Side-chain replacements in a nanobody against a Salinicoccus DNA-binding protein

Target sequence, possibly a single domain of the protein: MPMFVAENEEQLLEVFKKVAKQIQPHQEKDERLYLSVKDFAKDTGISETFLRTHILYDDRFKRFVSQIDRKIYIKRHEGRRALEKIMDDYRR

Starting nanobody: QVQLQESGGGLVQAGGSLRLSCAASGITVSGNILAWYRQTPGKQRERIAIIFVEGQTSYVDSVKGRFTISRDDAKNTMYLQMNSLIPEDTAVYYCNLIEVTGDDADQFWGRGTQVTVSS

The site on this DNA-binding protein draws on helices (V37, K38, E48, R52, T53, H54, D59, K62, Y90), strands (Q67, K71, I72) and loops (S36, L56, Y57, D58, D69, R70). It mixes basic and acidic side chains with aromatic and aliphatic ones. Residues are numbered sequentially along each chain, so the nanobody's positions follow no antibody numbering scheme.

All structures and changes in binding described here come from computation, and none has been measured. Each round makes a replacement in the baseline, the best design so far, and is judged against it. The first baseline is the starting nanobody, which cannot be placed on the target with confidence.

1. Q107H, in the binder's CDR3, leaves predicted affinity about where it was. The histidine only grazes target Y57 and Q67, and the baseline offers no reliable glutamine contacts for comparison. One polar side chain replaces another of similar size, and such light contact apparently adds little. Q107 stays.

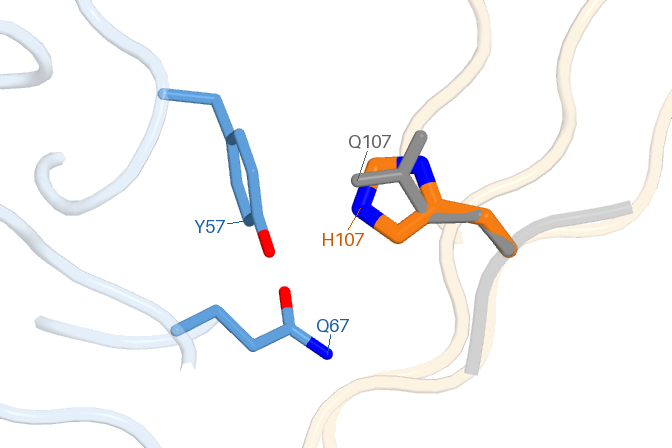
Q107H beside target Y57 and Q67, with the old side chain in gray, the new one in orange and the target's residues in blue. These views use one predicted model apiece and draw its polar contacts as dashes; some don't hold up in repeat predictions, and the text doesn't count them.

2. V100P, also in CDR3, brings no appreciable predicted gain or loss. Proline keeps a small nonpolar side chain while restricting the backbone, but neither version settles into a trustworthy position on the target, so there are no contacts to interpret. The baseline keeps V100.

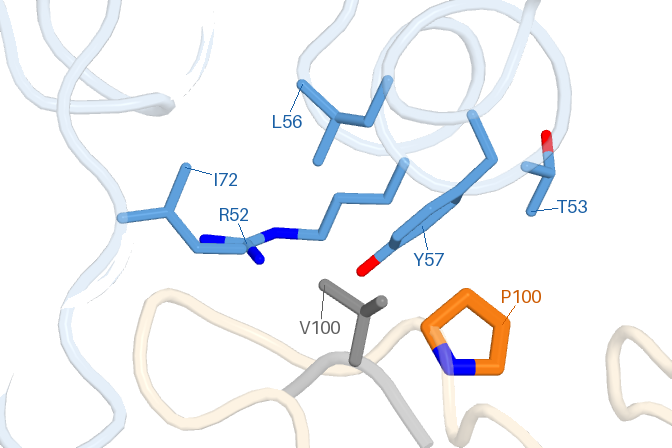
V100P, shown with target R52, T53, L56, Y57 and I72.

3. I33H, in CDR1, is predicted to destabilize the complex. The binder's placement is uncertain both before and after, so contacts cannot explain the result. The replacement trades an aliphatic side chain for a polar ring, which suggests that hydrophobic bulk is useful here. I33 is retained.

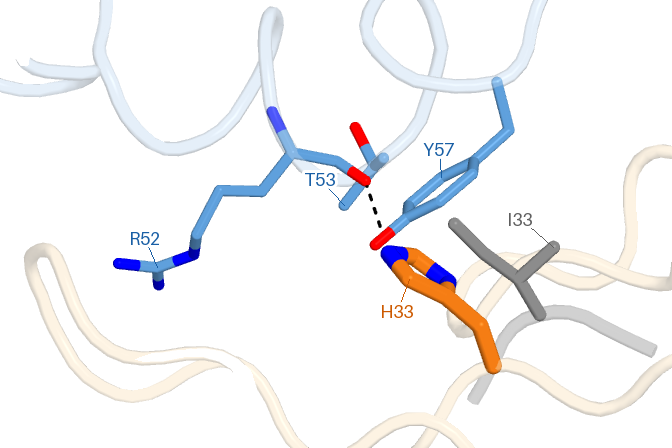
I33H and the target residues R52, T53 and Y57.

4. With D106Y in CDR3, predicted affinity decreases. Again, neither design has a dependable binding geometry. A small acidic group gives way to a large neutral ring, and either the missing charge or the added bulk could be responsible. The aspartate remains in the baseline.

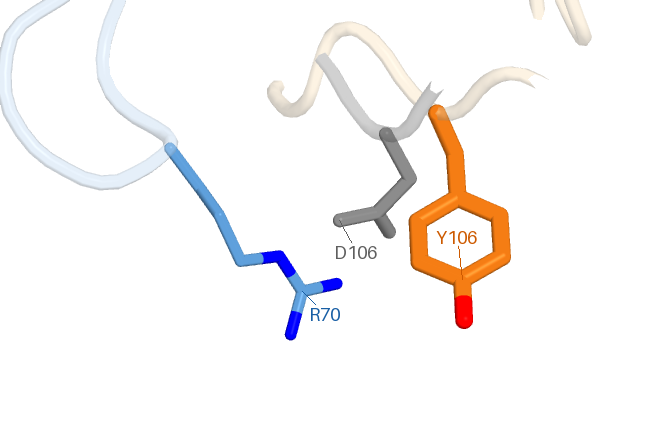
D106Y, drawn with target R70.

5. G102P, in CDR3, gives a predicted loss. The complex is still too poorly defined to supply a structural explanation. Proline allows far fewer backbone angles than glycine and lacks an amide hydrogen, so it may exclude a shape that the loop needs. The replacement is dropped.

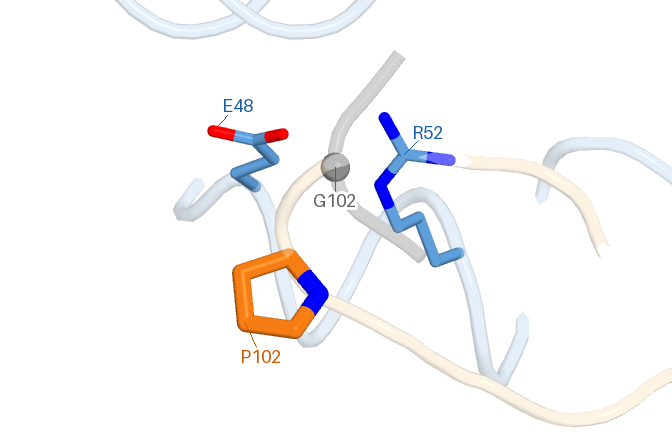
G102P with target E48 and R52.

6. D104Y, in CDR3, produces a large predicted gain. The nanobody now takes up a well-defined position, with Y104 lying against target R70 and K71. An aspartate might seem the natural partner for these basic residues, but arginine and lysine also offer long hydrocarbon stems to an aromatic ring, and their charged ends can interact favorably with its face. That fit plausibly helps anchor the loop, although the old aspartate's contacts are unknown. D104Y becomes part of the baseline.

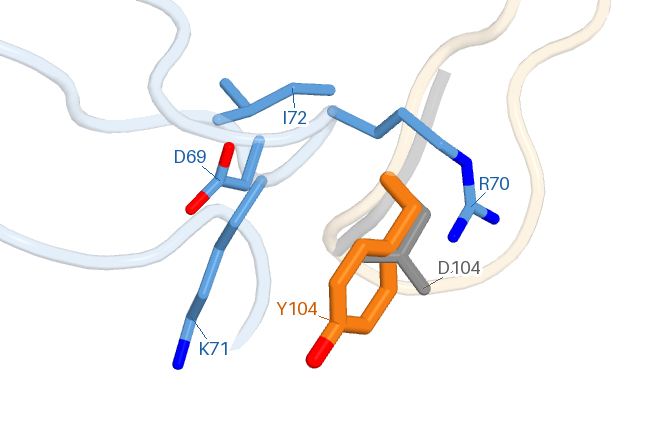
D104Y alongside target D69, R70, K71 and I72.

7. Predicted affinity decreases with E54T, in CDR2. Both the glutamate and the threonine rest against target H54, so the contacts do not show what is lost. One possibility is that threonine, which branches right next to the backbone, fits this turn of the loop poorly. The baseline continues with D104Y alone.

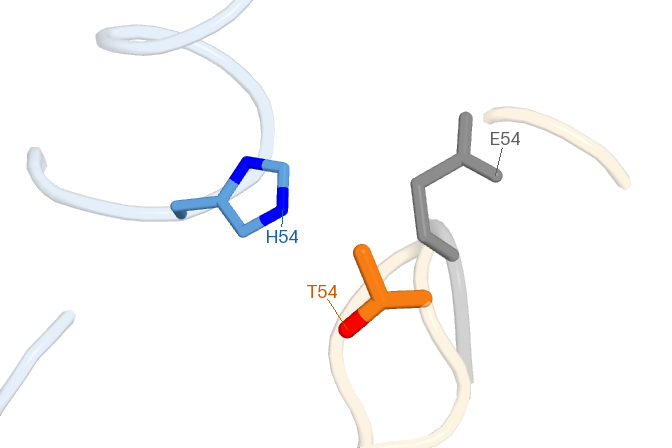
The binder's E54T replacement and the target's H54.

8. A105D, in CDR3, is predicted to destabilize the complex severely. In the baseline, the backbone of A105 hydrogen-bonds to target Q67 and to the backbone of target R70, while the residue nestles against target I72. With aspartate, the binder can no longer be placed reliably. Backbone pairing holds the chains close, so a larger, charged side chain probably finds neither room nor enough water beside the nonpolar isoleucine. A105 is kept.

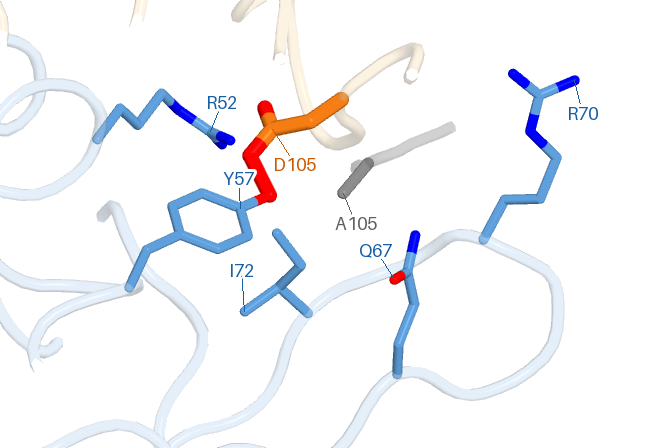
A105D amid target R52, Y57, Q67, R70 and I72.

9. G102D, in CDR3, makes essentially no difference to predicted affinity. Glycine and aspartate alike make only glancing contact with target V37 and R52, and no salt bridge to the arginine appears. The position evidently has room for a side chain, which supports the idea that the loss in round 5 comes from proline's backbone constraints, though that round uses an earlier baseline. G102 stays.

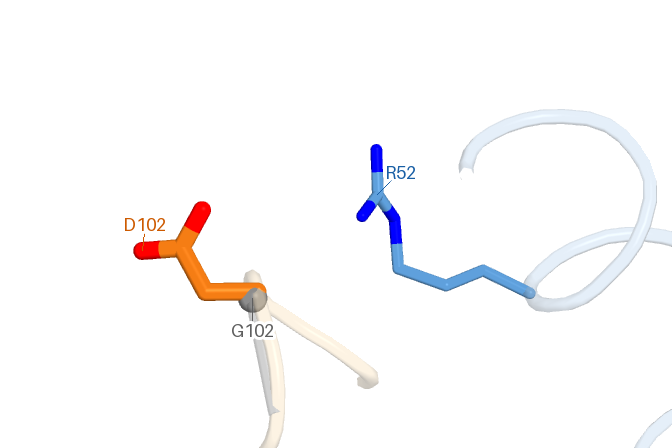
G102D, shown with target R52.

10. F52L, in CDR2, is predicted to stabilize the complex. The phenylalanine contacts target H54, Y57 and D58, and the leucine keeps H54 and Y57. Elsewhere, binder S58 gains a hydrogen bond to target D59, while binder R47, in the framework, loses its hydrogen bond to the backbone of target Y57. The smaller hydrophobic side chain may let this face of the nanobody settle more comfortably, though the local fit cannot be separated from the exchange of hydrogen bonds. The baseline is now F52L/D104Y.

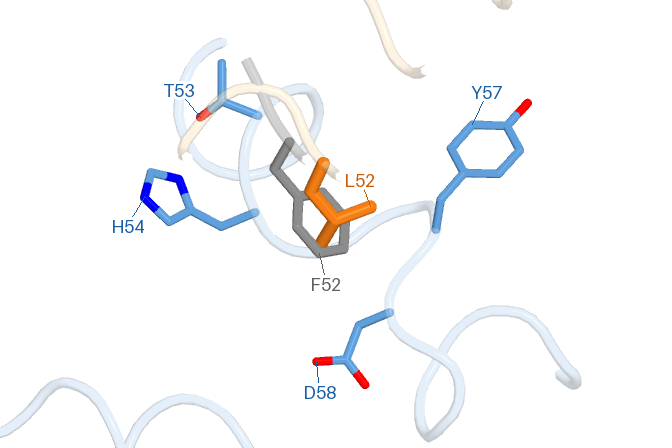
F52L with target T53, H54, Y57 and D58.

11. V53S, at the next position in CDR2, results in a predicted loss. Binder V53 sits snugly against target T53, whereas the serine merely brushes target R52 and T53. Valine's methyl groups can meet the nonpolar part of a threonine, and the smaller, polar serine likely leaves that surface less well covered. The valine is retained.

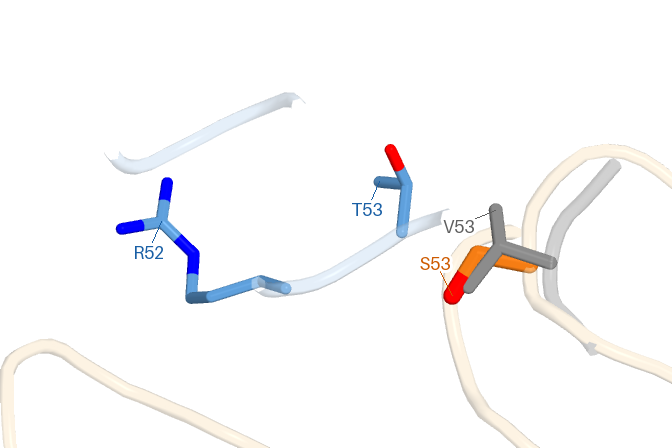
The binder's V53S replacement beside target R52 and T53.

12. Y104H, in CDR3, decreases predicted affinity. Histidine lies against target R70 and K71 just as tyrosine does, so the identity of the partners does not explain the difference. Its ring is smaller and generally a weaker partner for cations. Together with round 6, this suggests that a broad aromatic face suits the position better than a small ring or a negative charge. Y104 remains.

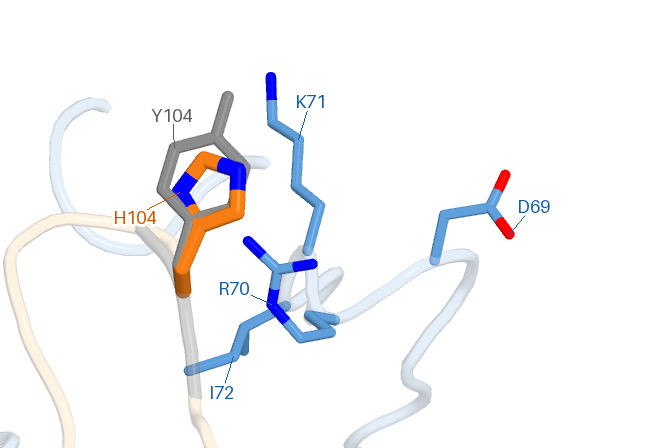
Y104H and target D69, R70, K71 and I72.

13. A large predicted loss follows from I33G, in CDR1. The isoleucine presses against target Y57, which glycine scarcely reaches, and the hydrogen bond from binder S58 to target D59 also disappears. Removing the side chain probably opens a gap beside the tyrosine and loosens the neighboring interface. Since histidine also does worse in round 3, the position appears to need bulk that is specifically nonpolar. The baseline keeps I33.

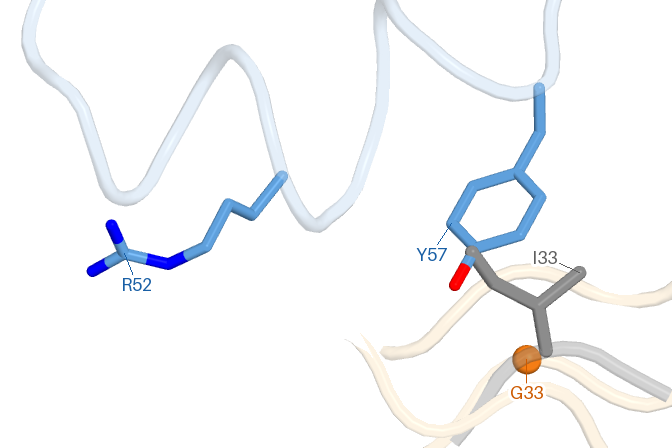
I33G, drawn with target R52 and Y57.

14. With D103Y in CDR3, predicted affinity decreases sharply. The aspartate contacts target S36 and K71, accepts hydrogen bonds from the backbone of target V37 and K38, and pairs its own backbone with that of target I72. The tyrosine variant has no dependable placement. A short carboxylate is well suited to the exposed amide groups at the start of a helix, and a bulky ring is unlikely to reproduce that cap. The same exchange that helps at binder position 104 is thus costly one residue away, and D103 stays.

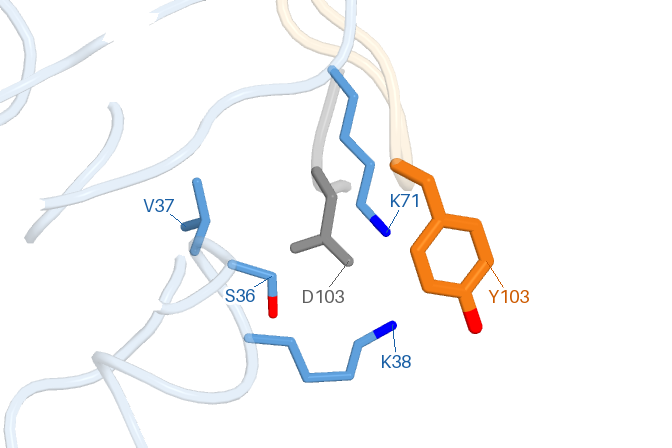
D103Y laid onto the earlier design's pose, with target S36, V37, K38 and K71.

15. D103P is predicted to destabilize the complex greatly. The binding geometry again becomes uncertain, leaving no new contacts to examine. Proline has no carboxylate to offer the backbone of target V37 and K38, and its ring may also disturb the backbone pairing with target I72. Large losses with such different side chains point to removal of the aspartate as the shared cause. The baseline is unchanged.

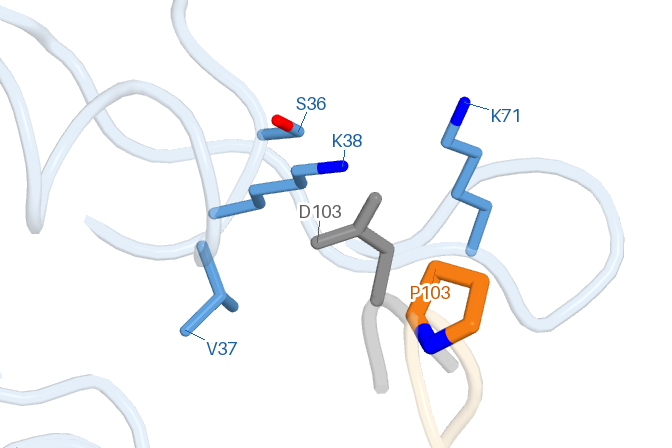
D103P beside target S36, V37, K38 and K71.

16. E54A, in CDR2, increases predicted affinity. Where the glutamate contacts only target H54, the alanine lies against both T53 and H54 and forms a main-chain hydrogen bond with the backbone of target T53. Binder L52 also comes into contact with target D58, while binder R47 loses contact with target K62. A small side chain seems to let the loop draw closer. The glutamate's charge is evidently dispensable, so the loss with threonine in round 7 more likely reflects that residue's branched shape or hydroxyl group. E54A joins the baseline.

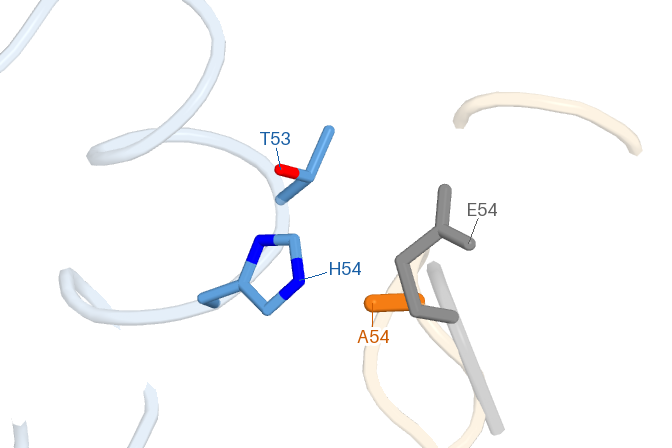
The binder's E54A replacement with target T53 and H54.

The best design overall is F52L/E54A/D104Y. It shows a large predicted gain over the starting nanobody, and its interface is modelled with confidence.

Final nanobody: QVQLQESGGGLVQAGGSLRLSCAASGITVSGNILAWYRQTPGKQRERIAIILVAGQTSYVDSVKGRFTISRDDAKNTMYLQMNSLIPEDTAVYYCNLIEVTGDYADQFWGRGTQVTVSS

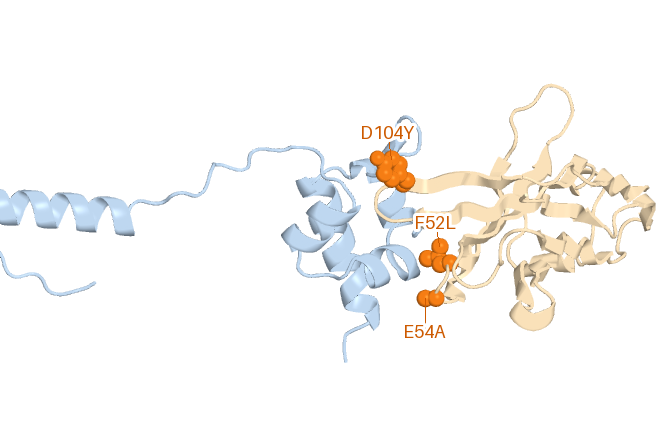
The whole final complex, with the target in pale blue, the binder in pale orange and the side chains changed by F52L/E54A/D104Y as orange spheres.

Against this target, the predictions favor a CDR3 that pairs its backbone with the target's R70–I72 segment. Along that stretch, the binder does best with aspartate at 103 to meet the backbone of target V37 and K38, tyrosine at 104 against target R70 and K71, and a small nonpolar residue, alanine, at 105 beside target I72. Binder D106 forms a salt bridge with target R70 in the final model, which may in hindsight explain the loss in round 4.

The predictions also favor aliphatic side chains over the target's R52–Y57 region. Binder I33, I50, L52 and I98 gather around target Y57, while binder V53 and V100 meet target T53 and R52, respectively. In CDR2, leucine is preferred to phenylalanine at 52, and alanine to glutamate or threonine at 54. Polar contacts complete the modelled interface, though no round replaces the residues that make them: binder R47 and S58 engage target D59, binder Q56 reaches target Y90, and the backbone of binder G31 bonds to target R52.

The changes that the predictions disfavor in the binder are giving up the aspartates at 103 and 106, putting an acid at 104 or 105, shrinking the ring at 104, placing proline at 102, and swapping the branched hydrophobic residues at 33 and 53 for polar or much smaller ones. Although the site has many basic residues, an acidic side chain appears to pay off only where it is positioned to meet a specific partner.